# Side-chain changes in a minibinder against an SCP2 domain-containing protein

Target, from Pseudomonadota: MNSSEVMTRLPDLVNQDTALVRRGRWLSNVFLVEAGTTQFLVHVDKGRLLNVEHGPFVMPSWSFAIRASESVWQRFWQPLPAPGDNDIFALRKTGEMSVEGNLQPFMANLIYIKQVLAMPRALMER

Starting design, 70 residues: GPEEKRRFRAILVETVDQIEAHFKADGVTDTSLVDVYRILVRDIDDDPDPDILSNGEYELLIDFFREFMQ

The predicted pose of the binder on its target:
């Protein structure tokens, strides 16, 4: 599944997981996910994903952005990613992924955000 | 595992305590950064699962926060 298909499915994947929603209960925020040339705005309200907007955008606003190529996201979304491909911080350290903007909400909710962005692995089941 | 989770929590608490002490000493009134990290500590404490992160993820984050405290 490409990033657009994955991100379309993301709200339902997250919102059906009540434990995950509770983990994110402190986060109400809009953040950007970029996969190559495609951008998505993820709207979070107290851990629920209200929607995911697909670019292109006119005058968008977000608090932080997580950016990588399509191929990096495809490696990250493998059901059992290789070591180093499974973690935002590992991919950031190699320069393959960036986290930019207001890092306070990202760091406060890093376990939530990592688990949200990993939910598409369930769509990639083996 | 339980050891890696314990170590991650320990570095977070140490980081938060150092930041908080620094803000108090400098008279900083906006403590939102301290509150942000205390939310993360609470997130860890609320989940009894020792594998909420992989051991590799714990080690990467431990190293990140260790470097952050430099």
């Amino acid at each position: 599944m490409n990033s657009s298909e994955v991100m379309t499915r993301l709200p339902d994947l997250v919102n059906q997981d009540t434990a995950l929603v509770r983990r994110g209960r402190w986060l109400s925020n809009v953040f950007l996910v970029e996969a190559g040339t495609t951008q998505f705005l993820v709207h979070v309200d107290k851990g629920r994903l209200l929607n995911v907007e697909h670019g292109p955008f006119v005058m968008p606003s977000w608090s932080f952005a997580i950016r990588a190529s399509e191929s990096v996201w495809q490696r990250f979304w493998q059901p059992l990613p290789a070591p180093g491909d499974n973690d935002i911080f590992a991919l950031r350290k190699t320069g393959e992924m960036s986290v930019e903007g207001n890092l306070q909400p990202f760091m406060a909710n890093l376990i939530y955000i990592k688990q949200v962005l990993a939910m598409p692995r369930a769509l990639m089941e083996r | 595992g339980p050891e890696e989770k314990r170590r991650f929590r320990a570095i977070l608490v140490e980081t938060v305590d150092q930041i908080e002490a620094h803000f108090k000493a400098d008279g900083v009134t906006d403590t939102s950064l301290v509150d942000v990290y205390r939310i993360l500590v609470r997130d860890i404490d609320d989940d009894p699962d020792p594998d909420i992160l992989s051991n590799g993820e714990y080690e990467l984050l431990i190293d990140f926060f260790r470097e952050f405290m430099q």

The site is largely helical. Target residues F89, M107, A108, L110 and I111 form a hydrophobic surface, which the binder covers with V36 and L40 from helix 2, L53 from the following loop, and L61, F64 and F65 from helix 3. Binder residues D43 and D47 form salt bridges with target R23, and binder E57 pairs with target K114.

All structures and binding outcomes here are computed, not measured. Each trial makes one change to the working design, the best variant so far.

## 1. L60N

L60N, in helix 3, is predicted to be helpful. The leucine rests against target A90, whereas the asparagine hydrogen-bonds to target D87 and K93 and touches target F89. Further along the binder helix, D63 and E67 gain salt bridges to target K93 and R92, respectively. A small amide that both donates and accepts hydrogen bonds seems to suit this charged patch. N60 enters the working design.

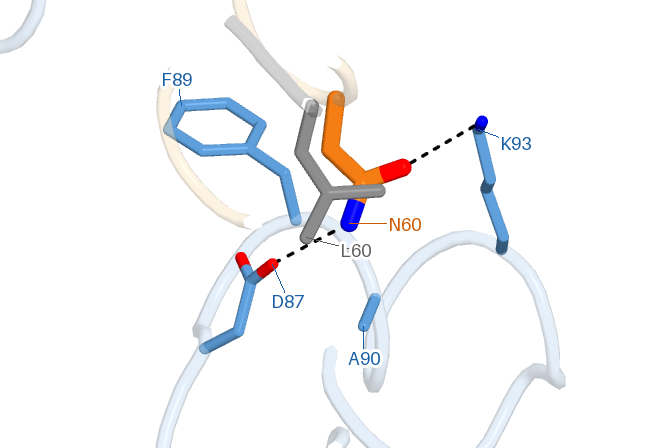
L60N, with the old side chain in gray, the new one in orange, and target D87, F89, A90 and K93 in blue. Each close-up shows one of several predicted models, with close polar atoms joined by dashes; only those that persist from model to model count as bonds in the text.

## 2. E57D

The calculation disfavors E57D, in helix 3. Like glutamate, aspartate bridges to target K114 while lying against the similarly charged target D87. However, binder N60 loses its hydrogen bond to target K93. The shorter acid may keep its bridge only through a shift that disturbs the next helical turn. E57 stays.

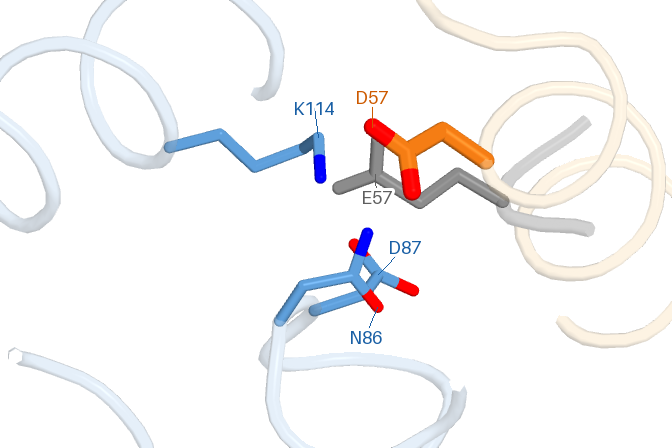
E57D beside target N86, D87 and K114.

## 3. D47Q

D47Q, in the loop after helix 2, is predicted to be very harmful. The salt bridge to target R23 gives way to a glancing contact, and binder L40 comes off target I111. A neutral amide is probably a poor substitute for a carboxylate opposite arginine. D47 is kept.

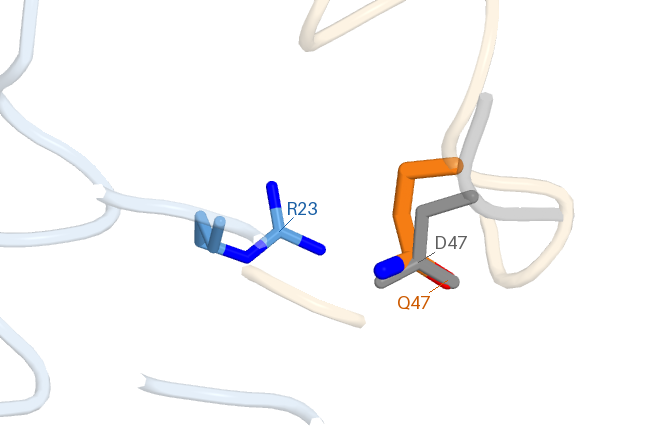
D47Q with target R23.

## 4. E57I

E57I is strongly disfavored by the calculation and is set aside. Isoleucine cannot form the glutamate's salt bridge to target K114, and its branched side chain is less comfortable in a helix. Either could contribute, but the variant has no reliable placement on the target, so its contacts cannot be read.

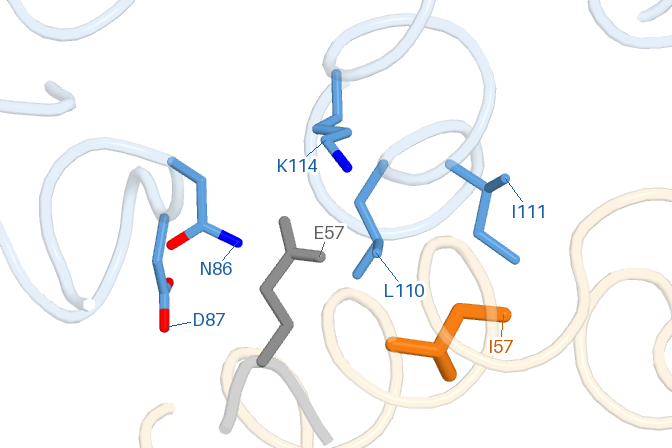
E57I laid onto the earlier design's pose, near target D87, I111 and K114.

## 5. I52W

The loop change I52W is predicted to be harmless, with no clear benefit. Both side chains lie on target I111. Elsewhere, binder Y37 gains a hydrogen bond to target Q104 while binder D46 loses its salt bridge to target R25, among other shifts that may cancel out. The working design keeps I52.

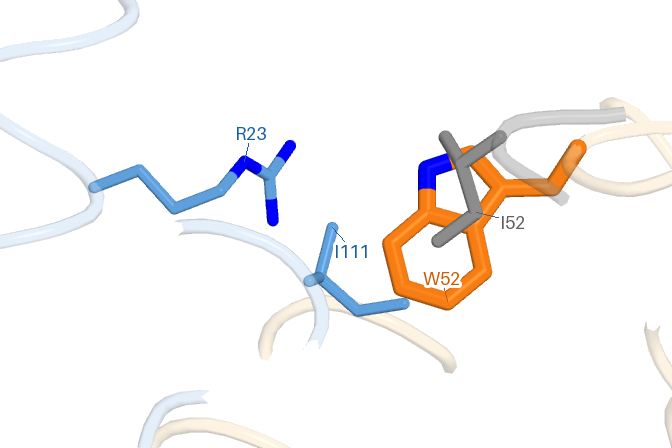
I52W alongside target R23 and I111.

## 6. F68Y

The calculation is indifferent to F68Y, near the end of helix 3. Tyrosine preserves the contact with target L103 and also reaches target M107, while binder F65 loses touch with target L110. Either aromatic ring appears adequate here, and F68 remains.

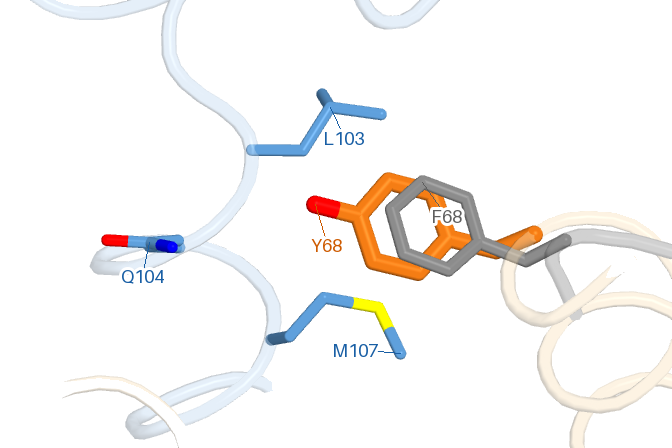
F68Y with target L103, Q104 and M107.

## 7. E57Q

E57Q is predicted to be harmful and is not adopted. Glutamine has nearly the shape of glutamate and still touches target D87, but it removes both the repulsion from that residue and the salt bridge to target K114. The result suggests that the attraction is worth more than the repulsion costs.

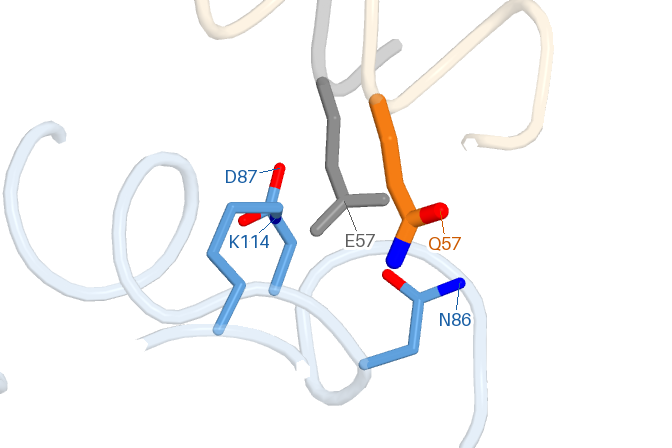
E57Q near target N86, D87 and K114.

## 8. E57L

The calculation strongly disfavors E57L. No dependable bound arrangement emerges, so the new contacts are unknown. Leucine sits well in helices, which makes helix preference an unlikely explanation for its faring like isoleucine. More plausibly, a hydrocarbon is ill suited to the space beside target D87 and K114. The binder keeps E57.

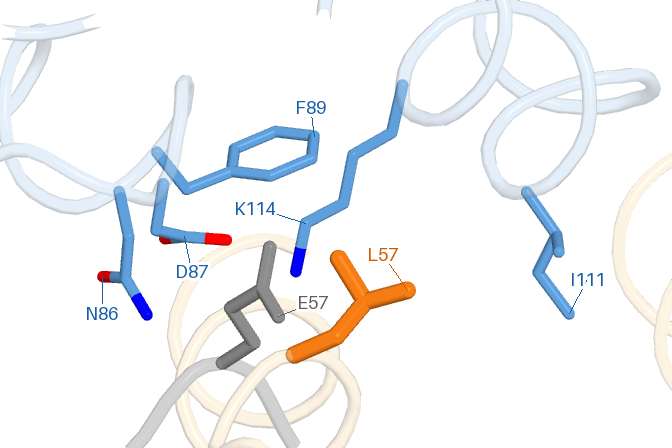
E57L with target N86, D87, F89, I111 and K114.

## 9. I39V

Trimming a helix 2 side chain with I39V is predicted to be harmless. Valine touches target W26 and A108 just as isoleucine does, so the extra carbon seems to contribute little. With nothing gained, I39 stays.

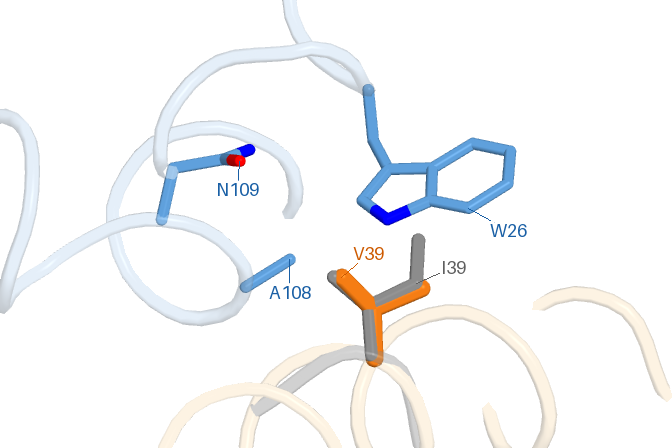
I39V beside target W26, A108 and N109.

## 10. D47W

D47W is predicted to be very harmful. The tryptophan settles on target I111, giving up the salt bridge to target R23, and binder L40 loses its packing against target L110 and I111. Glutamine and tryptophan differ greatly yet both fare badly, which points to the missing charge as the common cause. D47 is retained.

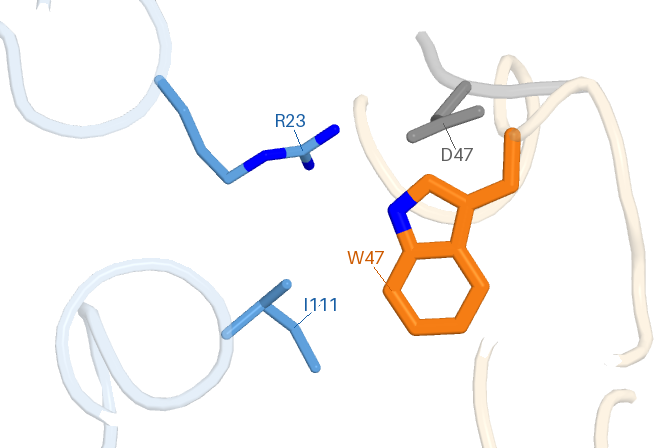
D47W with target R23 and I111.

## 11. V36A

V36A, in helix 2, is strongly favored by the calculation. Alanine touches target Q104 and A108, as valine does, so the contacts alone do not explain the gain. Alanine's greater helix preference may help, or a lone methyl may fit better where the two proteins come close. A36 joins N60 in the working design.

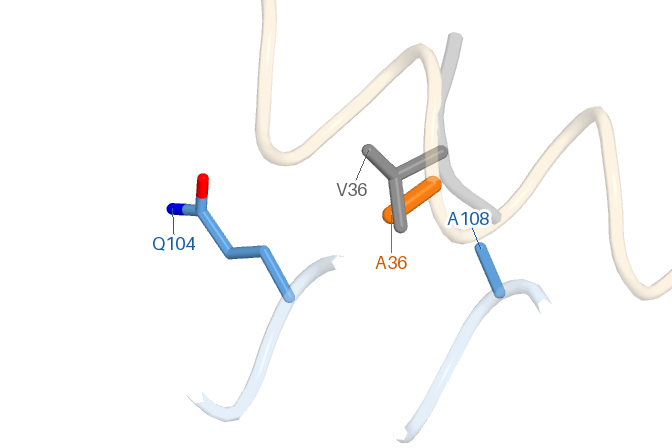
V36A next to target Q104 and A108.

## 12. E57R

The charge reversal E57R is predicted to be very harmful. The binder takes up a different pose, with the arginine against target W26 and the salt bridge to target K114 gone. A positive side chain facing that lysine presumably makes the original arrangement unfavorable. The change is dropped.

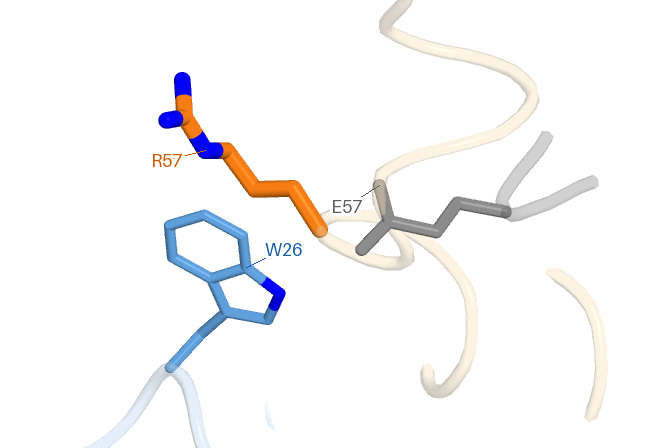
E57R and target W26, with the old binder laid onto the variant's pose.

## 13. L40I

L40I, in helix 2, is disfavored by the calculation. Leucine contacts target A108, L110 and I111, whereas isoleucine contacts target M107 and L110. The two have the same size and similar hydrophobicity, so shape is the likely issue: branching nearer the backbone seems to fill this surface less well. L40 stays.

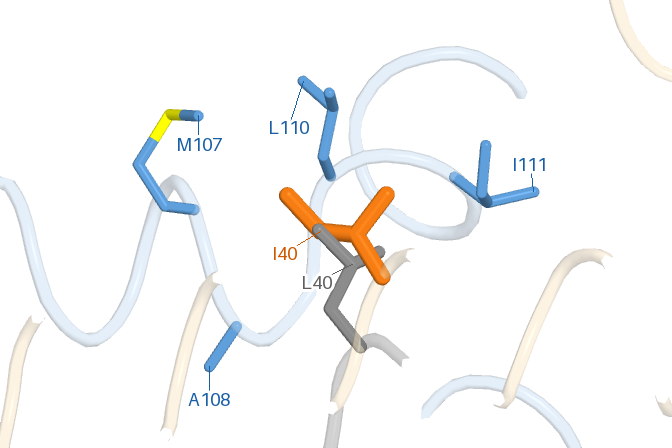
L40I among target M107, A108, L110 and I111.

## 14. D43E

D43E lengthens an acid in helix 2 and is predicted to be very harmful. The salt bridge to target R23 survives, but the packing against that arginine does not. Binder A36 also parts from target Q104 and A108, and binder I39 from target A108. Accommodating the longer side chain may push helix 2 out of its seat. D43 is kept.

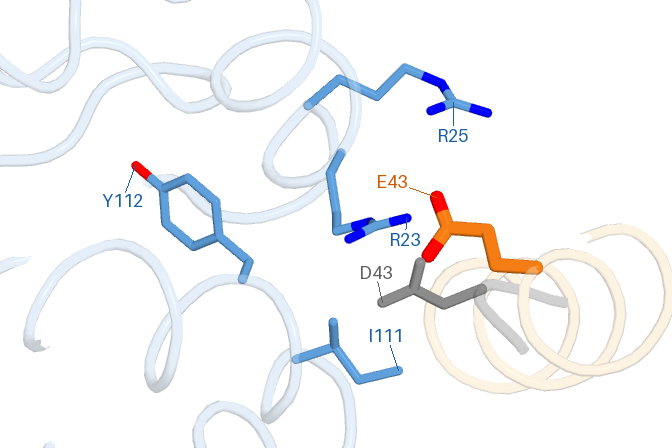
D43E with target R23, R25, I111 and Y112.

## 15. F64W

F64W, in helix 3, is neither favored nor disfavored by the calculation. Tryptophan keeps the contacts with target F89 and R92 and extends to target V99, F106 and M107. Its binder neighbor F65 loses contact with target L110, which may offset the broader packing. The working design retains F64.

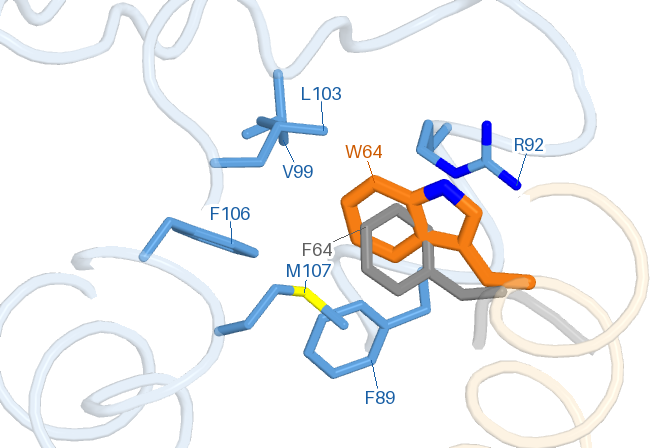
F64W among target F89, R92, V99, L103, F106 and M107.

## 16. D43I

The calculation strongly disfavors D43I. Isoleucine lies against target R23, W26 and I111 but cannot make the aspartate's salt bridge, and the added packing apparently does not compensate. Together with D43E, this suggests that the position needs both a negative charge and a short reach. D43 remains.

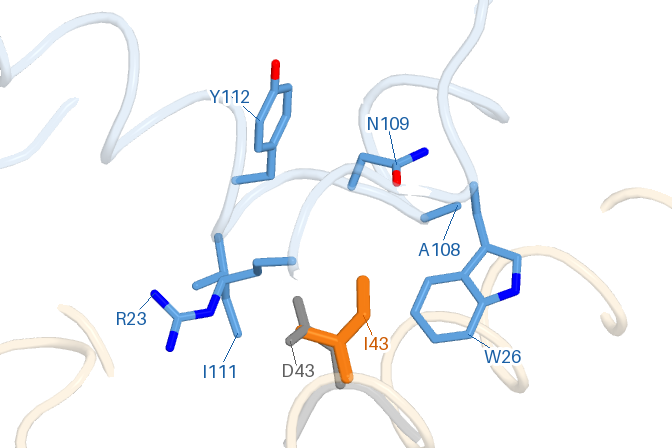
D43I near target R23, W26 and I111.

## 17. F65Y

Adding a hydroxyl in helix 3 with F65Y is predicted to be very harmful. The ring still contacts target M107 and L110 and gains a hydrogen bond to the backbone of target M107. Meanwhile, binder A36 and I39 lose contact with target A108, and A36 with target Q104. Making room for the hydroxyl may displace helix 2 at a cost the new bond cannot repay. F65 stays.

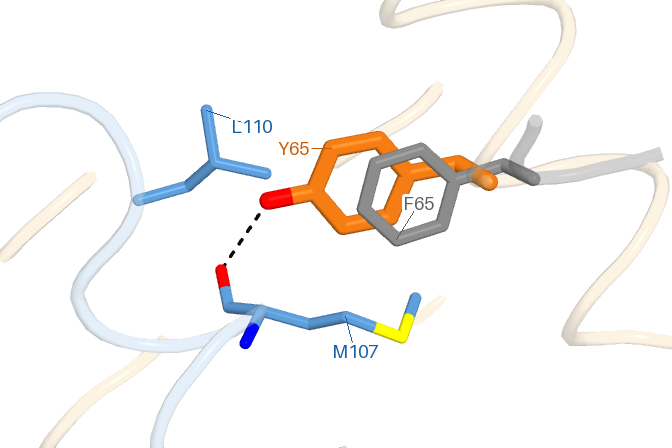
F65Y beside target M107 and L110.

## 18. Y37L

Y37L, in helix 2, is predicted to be very helpful. Both residues touch target M107, and the differences appear elsewhere. Binder L40 now reaches target M107, and binder I44 and I52 meet target I111, while some packing against target Q104, W26 and R23 is lost. The smaller side chain may let the binder settle more closely onto the hydrophobic center. L37 is carried forward.

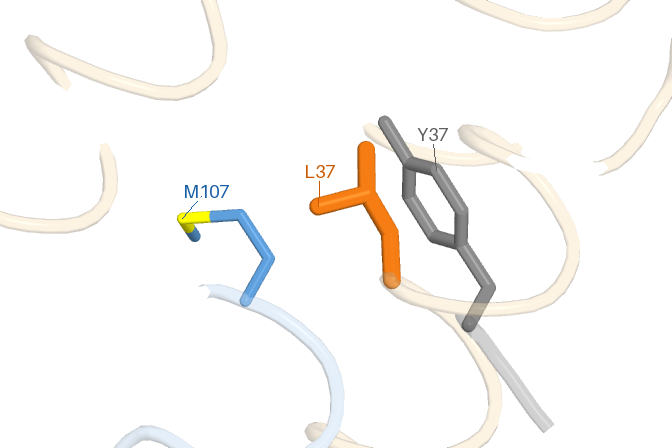
Y37L with target M107.

## 19. D63G

D63G, in helix 3, is predicted to be harmless. The aspartate touches target K93 and forms a salt bridge with it, while glycine makes no consistent target contact. This bridge seems dispensable, perhaps because binder N60 also engages the lysine. The change brings no advantage and is not kept.

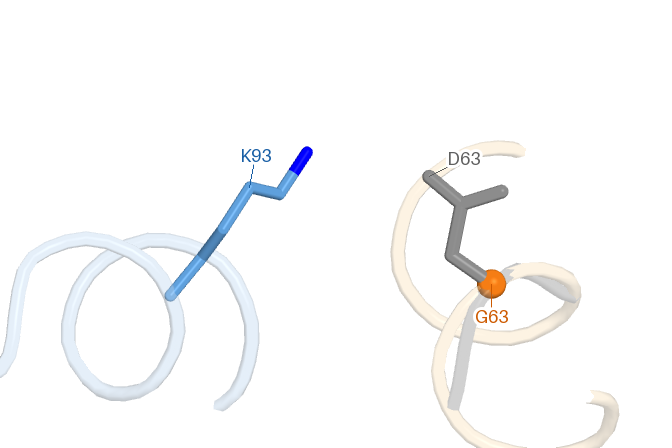
D63G with target K93.

## The resulting design and what the target wants

The best design overall carries V36A, Y37L and L60N, and the calculation strongly favors it over the start. Its interface is predicted with confidence.

Final sequence: GPEEKRRFRAILVETVDQIEAHFKADGVTDTSLVDALRILVRDIDDDPDPDILSNGEYENLIDFFREFMQ

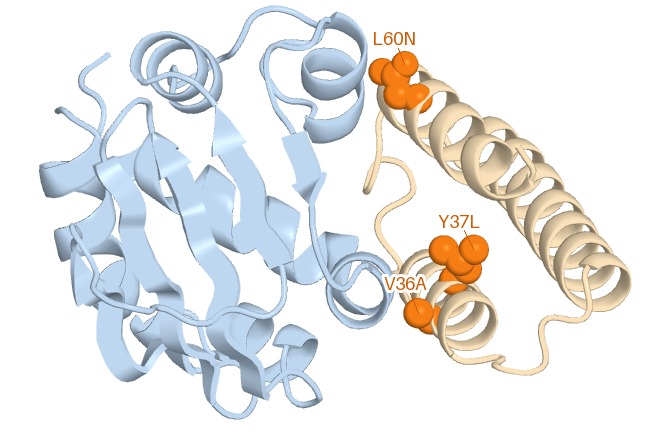
The final complex, with the target in pale blue, the binder in pale orange, and side chains that differ from the start as orange spheres.

The predictions favor a closely fitted hydrophobic center over target M107, A108, L110 and I111. On the binder, that means a small alanine at 36, leucines at 37 and 40, and phenylalanine at 65, with I44, I52 and L53 also covering target I111.

Around this center, they favor specific polar partners: aspartates at binder positions 43 and 47 for target R23, glutamate at 57 for target K114, and asparagine at 60 for target D87 and K93. Binder positions 39, 52, 63, 64 and 68 each tolerate the one substitution tried.

The predictions argue against removing the negative charge at binder positions 43, 47 or 57, altering the acid's length at 43 or 57, branching near the backbone at 36 or 40, and tyrosine at 37 or 65. Added contacts do not by themselves improve predicted binding, especially when they come at the expense of the key salt bridges or the fit of helix 2.